# Shaping a nanobody against the mini-circle protein

The starting design is a 116-residue nanobody (VHH), modelled with all three CDR loops and part of its framework against the mini-circle protein from Actinomycetes. Every structure and binding outcome here is a computational estimate, and none has been measured.

Target sequence: MSTMTNTGTDTREKEVLLSALEGTRRHVLTALEGLTDEQLRQPKLPSGWHALGLVQHLTLSDERYWFRCVMGGESTDYFPEGPNAEWQVDPEEPAADVIRRYQEECRRSDELIAATSLDAPPKAPDPTWAEWNMSYPDLRSVIMHVITETAAHAGHMDATRELIDGHQWVVL

Starting design: EVQLVESGGGLVQPGRSLTLSCAASGFTVSRFLVGWYRQAPGKQRELVAAIVYGELNYADSVKGRFTISRDNAKNSIYLQMNSLRPEDTALYYCAARRRPLEELYWGQGTQVTVSS

Backbone model:
Amino acid sequence: MSTMTNTGTDTREKEVLLSALEGTRRHVLTALEGLTDEQLRQPKLPSGWHALGLVQHLTLSDERYWFRCVMGGESTDYFPEGPNAEWQVDPEEPAADVIRRYQEECRRSDELIAATSLDAPPKAPDPTWAEWNMSYPDLRSVIMHVITETAAHAGHMDATRELIDGHQWVVL
Amino acid sequence: EVQLVESGGGLVQPGRSLTLSCAASGFTVSRFLVGWYRQAPGKQRELVAAIVYGELNYADSVKGRFTISRDNAKNSIYLQMNSLRPEDTALYYCAARRRPLEELYWGQGTQVTVSS
Repeated sequence: MSTMTNTGTDTREKEVLLSALEGTRRHVLTALEGLTDEQLRQPKLPSGWHALGLVQHLTLSDERYWFRCVMGGESTDYFPEGPNAEWQVDPEEPAADVIRRYQEECRRSDELIAATSLDAPPKAPDPTWAEWNMSYPDLRSVIMHVITETAAHAGHMDATRELIDGHQWVVL
Repeated sequence: EVQLVESGGGLVQPGRSLTLSCAASGFTVSRFLVGWYRQAPGKQRELVAAIVYGELNYADSVKGRFTISRDNAKNSIYLQMNSLRPEDTALYYCAARRRPLEELYWGQGTQVTVSS
């Protein structure tokens, strides 16, 4: 018997979740379109981050961490050393490469999601989650967390874009 | 260099209030998971309050009496402790972590003693 016989309902729910995740990722990237490398590196808030750093943060702390590490069991040794280091982009690295790595990580996330039951538990749960009132019992909950984080950061990107050149995402 | 420095501990009578402060340097508190732990004599360290992705979390033993807060302008974390009880006697530590699964950064602690 093929393992595909049990994916019908799971497949529909996955389609909805993936559509939402893809929509938030697309929002982040669309908010950056047309900006120069210099503009992408320009801090606009007192907290000091810039748009390109936010993309790198999403790559390392949201896409790779939650899918390849938490769900997949891979090591977290890829994080740069030091506080806030994932927000700091190498000045010699072209913006296009930072954006390309985000897109590549998103593709890897989608592959893991396609191959994994929504009910599957993390391979590498943090044993202190319950102490901090955090709960990520399965892939479904991890996907929802990444959607929530990416959507919030898409809003941060919208505000940053408006401060850079006045372009607005929301036009009610 | 990351540092966390607690202050505000002391000896207080039961039923009274005390505010603990934690000054952070070397990182931005709004970008970290932050909390307060305590360790009573002969007991394991326990988390009493935390700010996690913007949500406030408390141990059952302190709910309704303790309040955690954050002041981003001062890069500081606070623990307001009301209606103190003798069982709240402990060394209180400020703690922060960049993300889940990472080791915590710790302060040196500030002693709170609740006694008649």

Residues are numbered sequentially along each chain, without an antibody numbering scheme. On one side of the interface, the binder's V2, F27, F32 and R98 gather around target P83, while binder R31 reaches target S47 and W49. On the other, target W132 lies against the binder's L33, Y37, L47, A50, V52, R97 and L104. CDR3 also meets target Y65, F79, E86 and D126.

Each step makes one replacement in the working design, meaning the best design so far.

## CDR2 and CDR1 against the target's loops

Q: Binder V52, in CDR2, rests against target W132 and M134. What does V52->L do?

A: The variant is predicted to bind much more weakly, so V52 stays. No reliable pose emerges, which leaves its contacts unknown. One possibility is that the space beside W132 and M134 fits valine but cannot take the longer leucine.

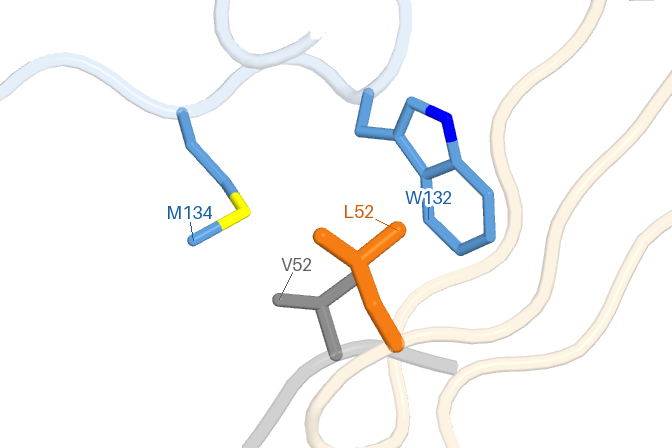
V52->L beside target W132 and M134, with the old side chain in gray, the new one in orange and target residues in blue. Dashes in these pictures mark polar contacts in a single prediction; the text counts only contacts that most of the models share.

Q: Binder F27, in CDR1, lies against target P83. How does F27->H fare?

A: It is predicted to bind more weakly and is set aside. The variant cannot be placed with confidence. Histidine is smaller and more polar than phenylalanine, and may be a poorer partner for the nonpolar proline ring.

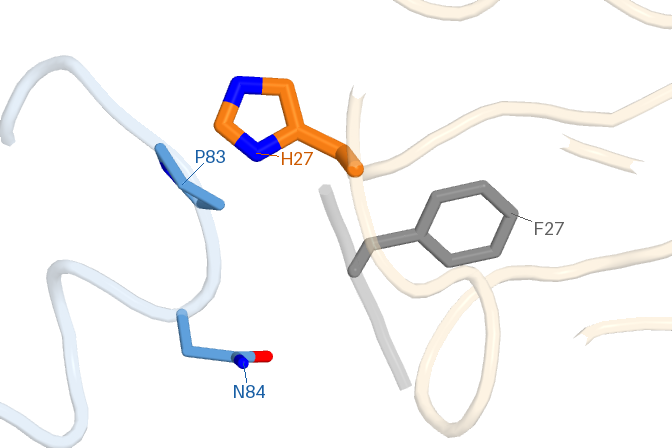
F27->H with target P83 and N84.

Q: Binder R31, in CDR1, hydrogen-bonds to the backbone of target S47 and leans on W49. What follows from R31->F?

A: This design is predicted to bind more tightly and becomes the working design. F31 gives up the hydrogen bond, keeps target W49 and adds N84 and W87. Binder T28 also gains hydrogen bonds to target N84, and binder P100 settles against target Y65. A patch lined with tryptophans probably suits an aromatic ring better than a flexible, charged chain.

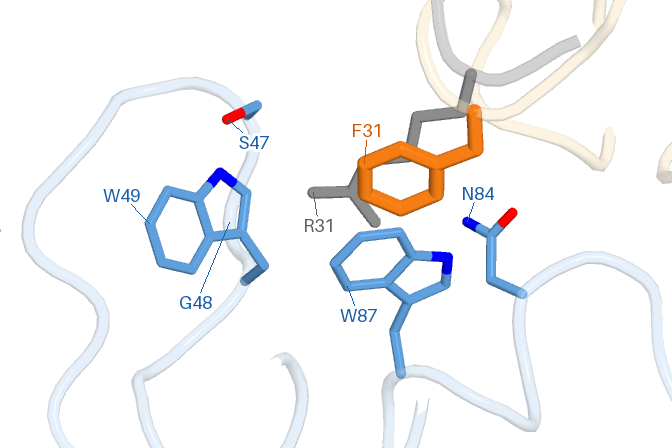
R31->F among target S47, G48, W49, N84 and W87.

## CDR3 near target Y65, and CDR1 near target P83

Q: Binder P100, in CDR3, makes a backbone hydrogen bond to target Y65 and touches Y65, W66, D126 and M134. What is the effect of P100->Y?

A: Predicted binding is about the same, and P100 is kept. Y100 lies against target S61, Y65, F79 and E86, with a hydrogen bond to E86. Among other shifts, binder R99 gains a salt bridge to target E149, while binder T28 loses its bonds to target N84. The gains and losses appear to cancel.

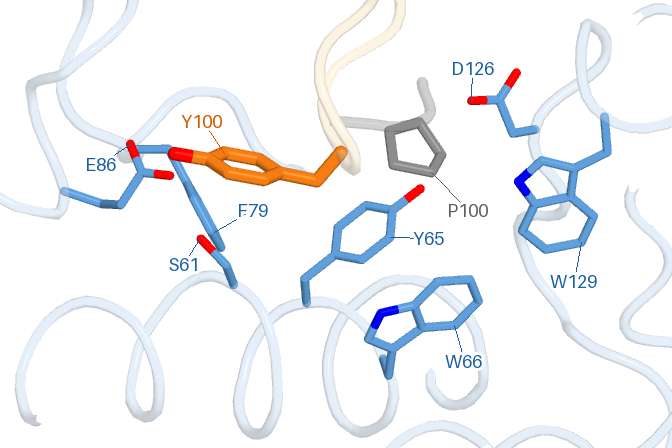
P100->Y with target S61, Y65, W66, F79, E86, D126 and W129.

Q: Binder F27 still sits on target P83. What happens with F27->Y?

A: The design is predicted to bind much more weakly, and F27 remains. There is no trustworthy pose to explain why. Since tyrosine adds only a hydroxyl and histidine also loses ground, the site may be intolerant of polar groups on the ring.

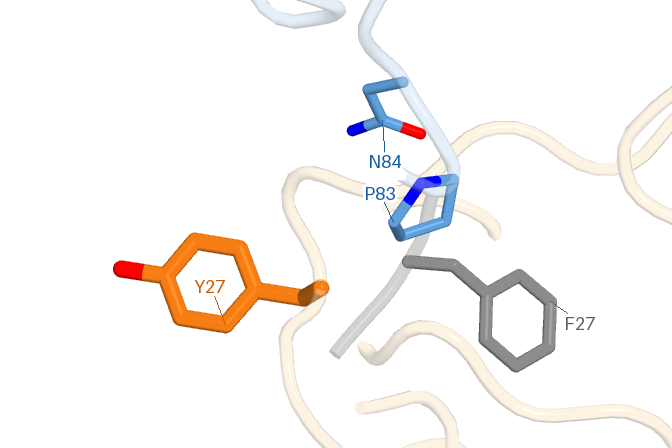
F27->Y near target P83 and N84, with the variant laid onto the earlier design's pose.

Q: Binder T28, in CDR1, hydrogen-bonds to target N84 through both backbone and side chain. What does T28->I change?

A: Predicted binding holds roughly level, so T28 stays. I28 touches target S47. Binder G26 picks up a backbone hydrogen bond to target N84, while binder F31 loses contact with that residue. The loop seems able to hold N84 in more than one way.

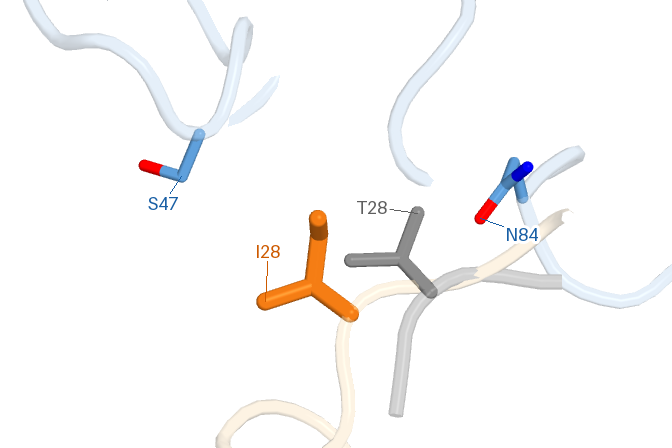
T28->I with target S47 and N84.

Q: Binder F32, in CDR1, is another neighbor of target P83. How does F32->S turn out?

A: It is predicted to bind more weakly and is dropped. S32 makes no lasting contact with the target. Binder V2 and F27 also leave P83, and binder R99 loses its salt bridge to target E86. This suggests that the phenylalanine helps organize the whole cluster, a job too large for serine.

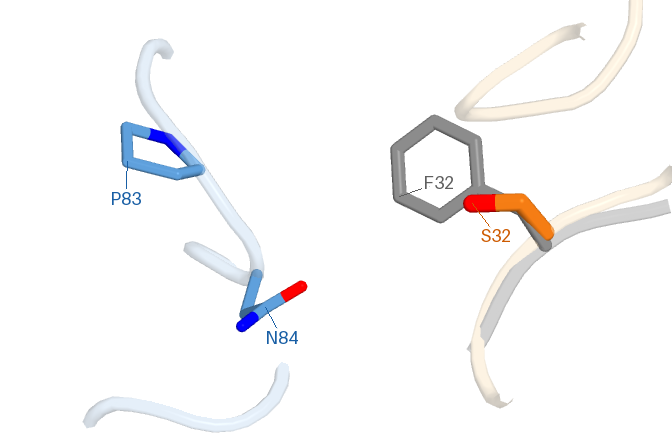
F32->S beside target P83 and N84.

## Around target W132 and Y65

Q: Binder G35, in CDR1, only grazes target W132. What comes of G35->E?

A: The variant is predicted to bind more weakly, so glycine is retained. E35 and binder N57 now press against W132, but binder Y37 loses its hydrogen bond to W132 and its packing against target E131 and W132. The added side chain probably disturbs an arrangement worth more than the new contact.

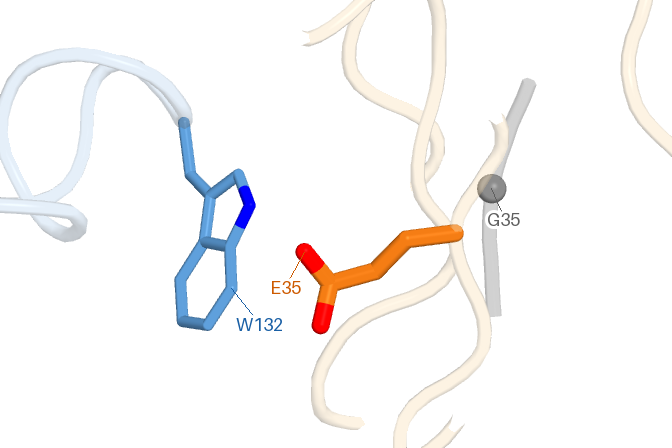
G35->E beside target W132.

Q: Binder P100 contacts target Y65, W66, D126 and M134, with its backbone bonded to Y65. What about P100->N?

A: There is little change in predicted binding, and proline stays. N100 hydrogen-bonds to target S61 and still touches Y65. Binder L33 gains target M134, while the losses include binder R98 on target P83 and binder R99 on target F79. With proline, tyrosine and asparagine faring alike, this position looks permissive.

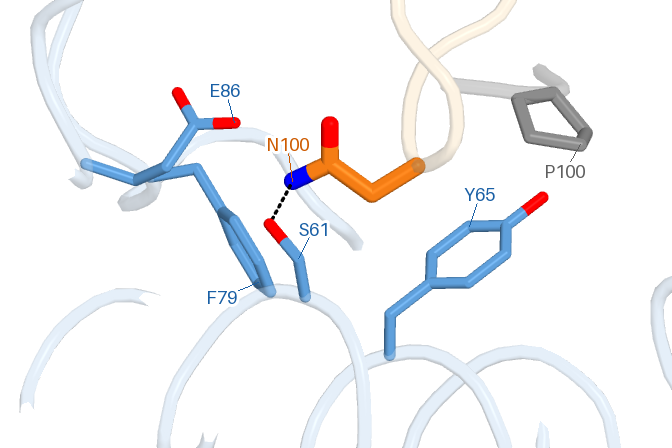
P100->N with target S61, Y65, F79 and E86, the old binder laid onto the new pose.

Q: Binder N57, in CDR2, hydrogen-bonds to the backbone of target W132, and both bonds to and rests on N133. What does N57->G do?

A: The result is predicted to bind more weakly, and N57 is kept. G57 has no steady hold on the target. Contacts elsewhere are unchanged, so the missing amide interactions are the likely cause, though glycine may also loosen the loop.

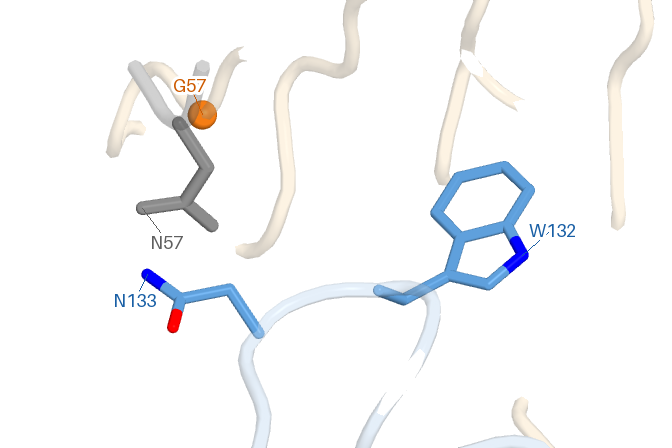
N57->G with target W132 and N133.

## Along CDR1

Q: The ring of binder F32 meets target P83. How does F32->L compare?

A: It is predicted to bind much more weakly and is discarded. No dependable pose is available for reading contacts. Taken with serine, the result suggests that the site needs phenylalanine's size or flat shape, and that being hydrophobic is not enough.

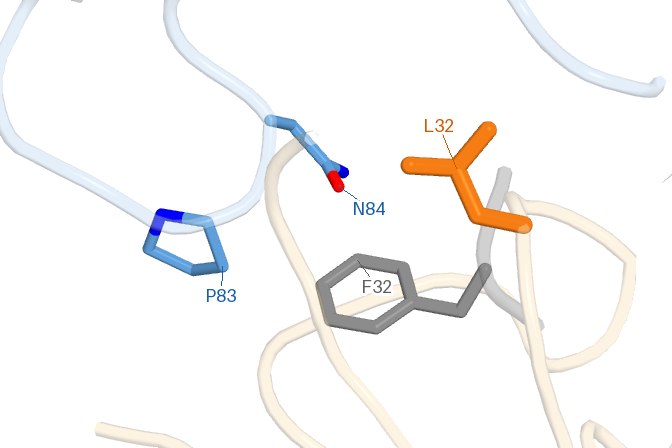
F32->L near target P83 and N84, with the variant laid onto the earlier design's pose.

Q: Binder V34 has only marginal contact with target W132. What follows from V34->Y?

A: Predicted binding is essentially unchanged, and valine remains. Y34 likewise just brushes W132. Binder R98 gains a salt bridge to target E86, and binder P100 reaches target S61 and F79, but binder Y53 and N57 lose contacts. Gains in CDR3 may offset losses in CDR2.

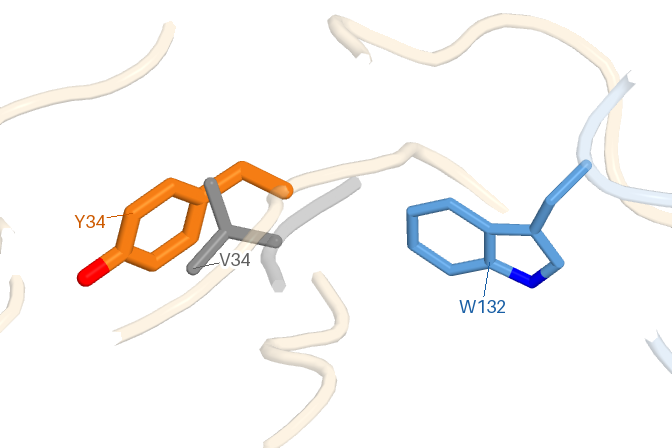
V34->Y near target W132.

Q: Binder F31 lies against target W49, N84 and W87. What is the effect of F31->G?

A: This variant is predicted to bind much more weakly, so F31 stays. Its placement on the target is uncertain. Phenylalanine fares best here, and arginine at least reaches W49, so glycine presumably leaves the tryptophan patch uncovered.

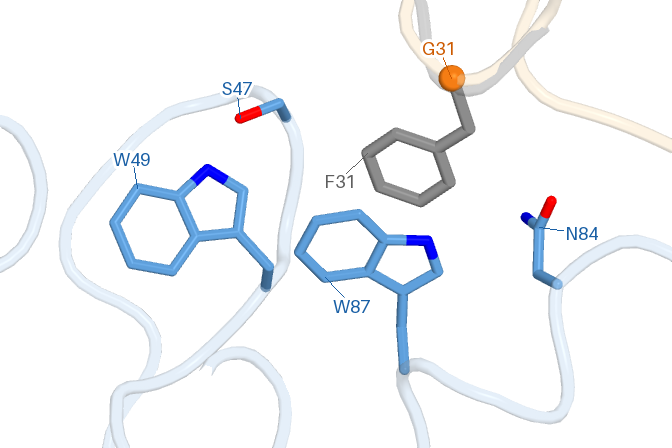
F31->G with target S47, W49, N84 and W87, the variant laid onto the earlier design's pose.

## Facing target D126 to M134, and the edge near S47

Q: Binder E102, in CDR3, has no consistent contact with the target. What does E102->P bring?

A: The design is predicted to bind more tightly, and P102 joins F31 in the working design. P102 rests against target D126. Binder R98 gains a salt bridge to target E86, binder L33 reaches target M134 and binder F31 reaches target S47, although T28 and F31 let go of target N84. Proline may stiffen CDR3 in a useful shape, and removing a negative charge near D126 may also help.

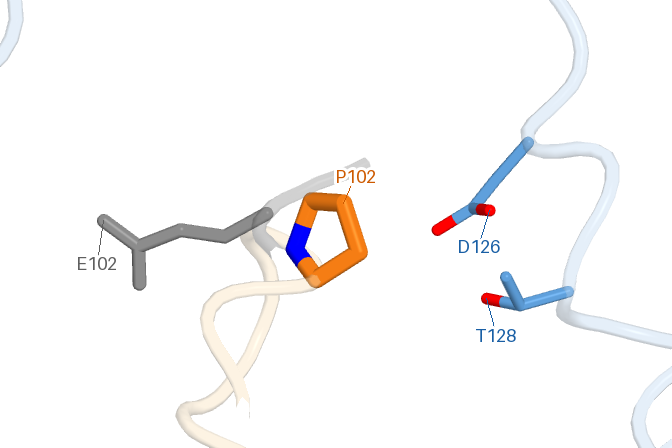
E102->P with target D126 and T128.

Q: Binder R97, in CDR3, now forms a salt bridge with target D126, hydrogen-bonds to T128 and lies against W132. How does R97->I fare?

A: It is predicted to bind more weakly, and arginine is retained. I97 touches T128 and W132 but makes neither polar interaction, and binder N57 loses its grip on target N133. Nonpolar contact alone apparently cannot replace arginine's charge and hydrogen bonding.

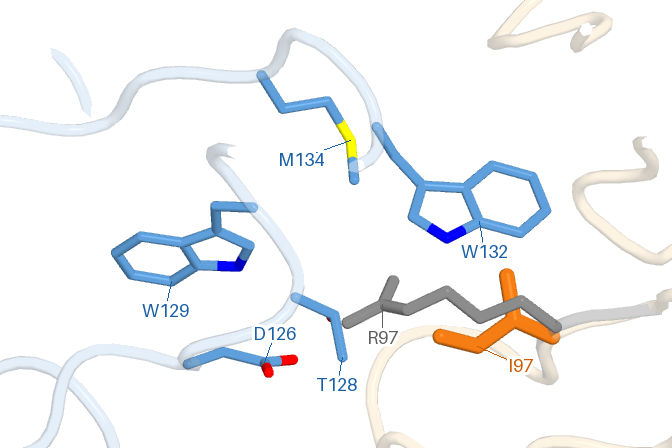
R97->I among target D126, T128, W129, W132 and M134.

Q: Binder L33, in CDR1, sits against target W132 and M134. What happens with L33->Y?

A: The two designs are predicted to bind about equally, so leucine stays. Y33 touches the same target residues, with no contact changes elsewhere. There seems to be room for a ring, but no advantage in it.

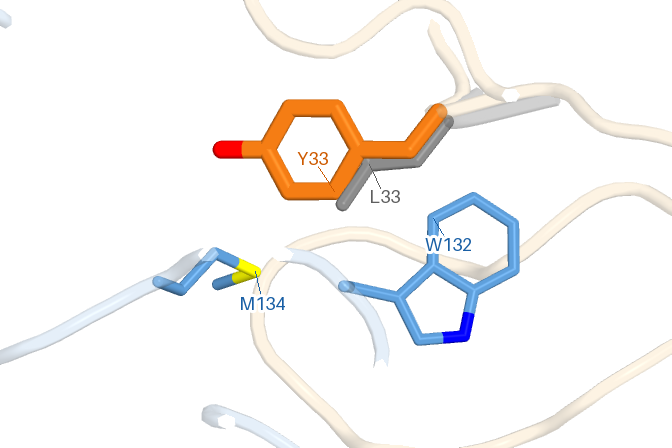
L33->Y beside target W132 and M134.

Q: In the current working design, binder T28 has no stable target contact. What does T28->D do?

A: The variant is predicted to bind more tightly and becomes the working design. D28 only skims target S47 and N84, so its own contacts do not explain the gain. Binder F31 regains target N84, and binder R98 and P100 meet target F79, while P100 leaves target W66. The effect may be indirect, perhaps through the shape of CDR1.

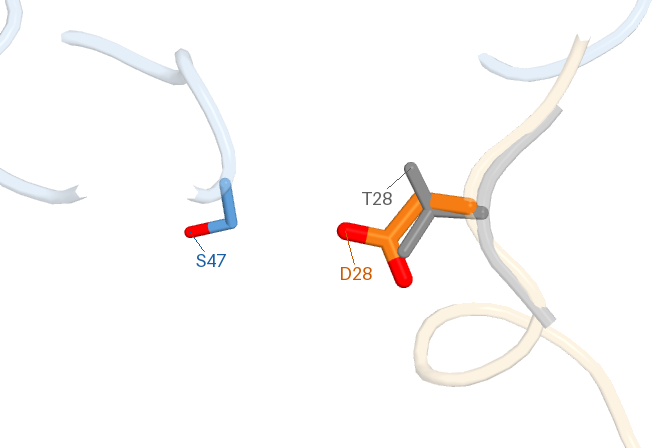
T28->D near target S47.

## The whole interface

The best design overall carries R31->F, E102->P and T28->D. It is predicted to bind much more tightly than the starting design, with moderate confidence in its modelled interface.

Final design: EVQLVESGGGLVQPGRSLTLSCAASGFDVSFFLVGWYRQAPGKQRELVAAIVYGELNYADSVKGRFTISRDNAKNSIYLQMNSLRPEDTALYYCAARRRPLPELYWGQGTQVTVSS

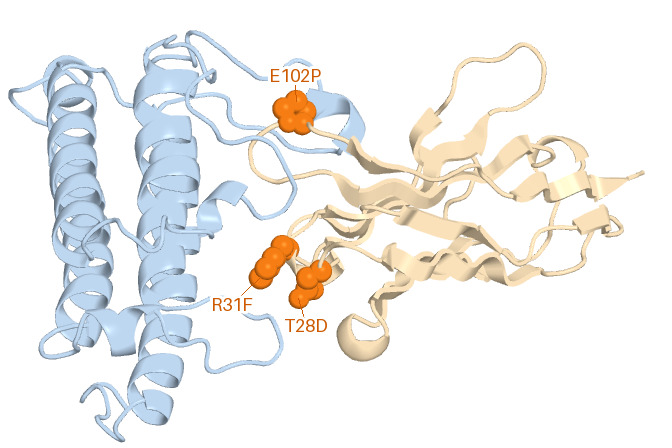
The final complex, with the target in pale blue, the binder in pale orange and side chains that differ from the start as orange spheres.

In the binder's CDR1, the predictions favor phenylalanine at 27 and 32 against target P83, and at 31 against target W49 and N84. They also favor aspartate at 28, for reasons the contacts leave open. Around target W132, they favor a compact valine at binder position 52, glycine at 35 with Y37 undisturbed, and asparagine at 57 to bond with target N133. Facing target D126, they favor arginine at binder position 97 for its salt bridge, and proline over glutamate at 102.

Binder positions 33, 34 and 100 accept the replacements tried with little predicted effect. The changes to avoid, on these predictions, are more polar rings at 27, glycine at 31 or 57, loss of the ring at 32, added bulk such as glutamate at 35 or leucine at 52, and a nonpolar substitute such as isoleucine at 97.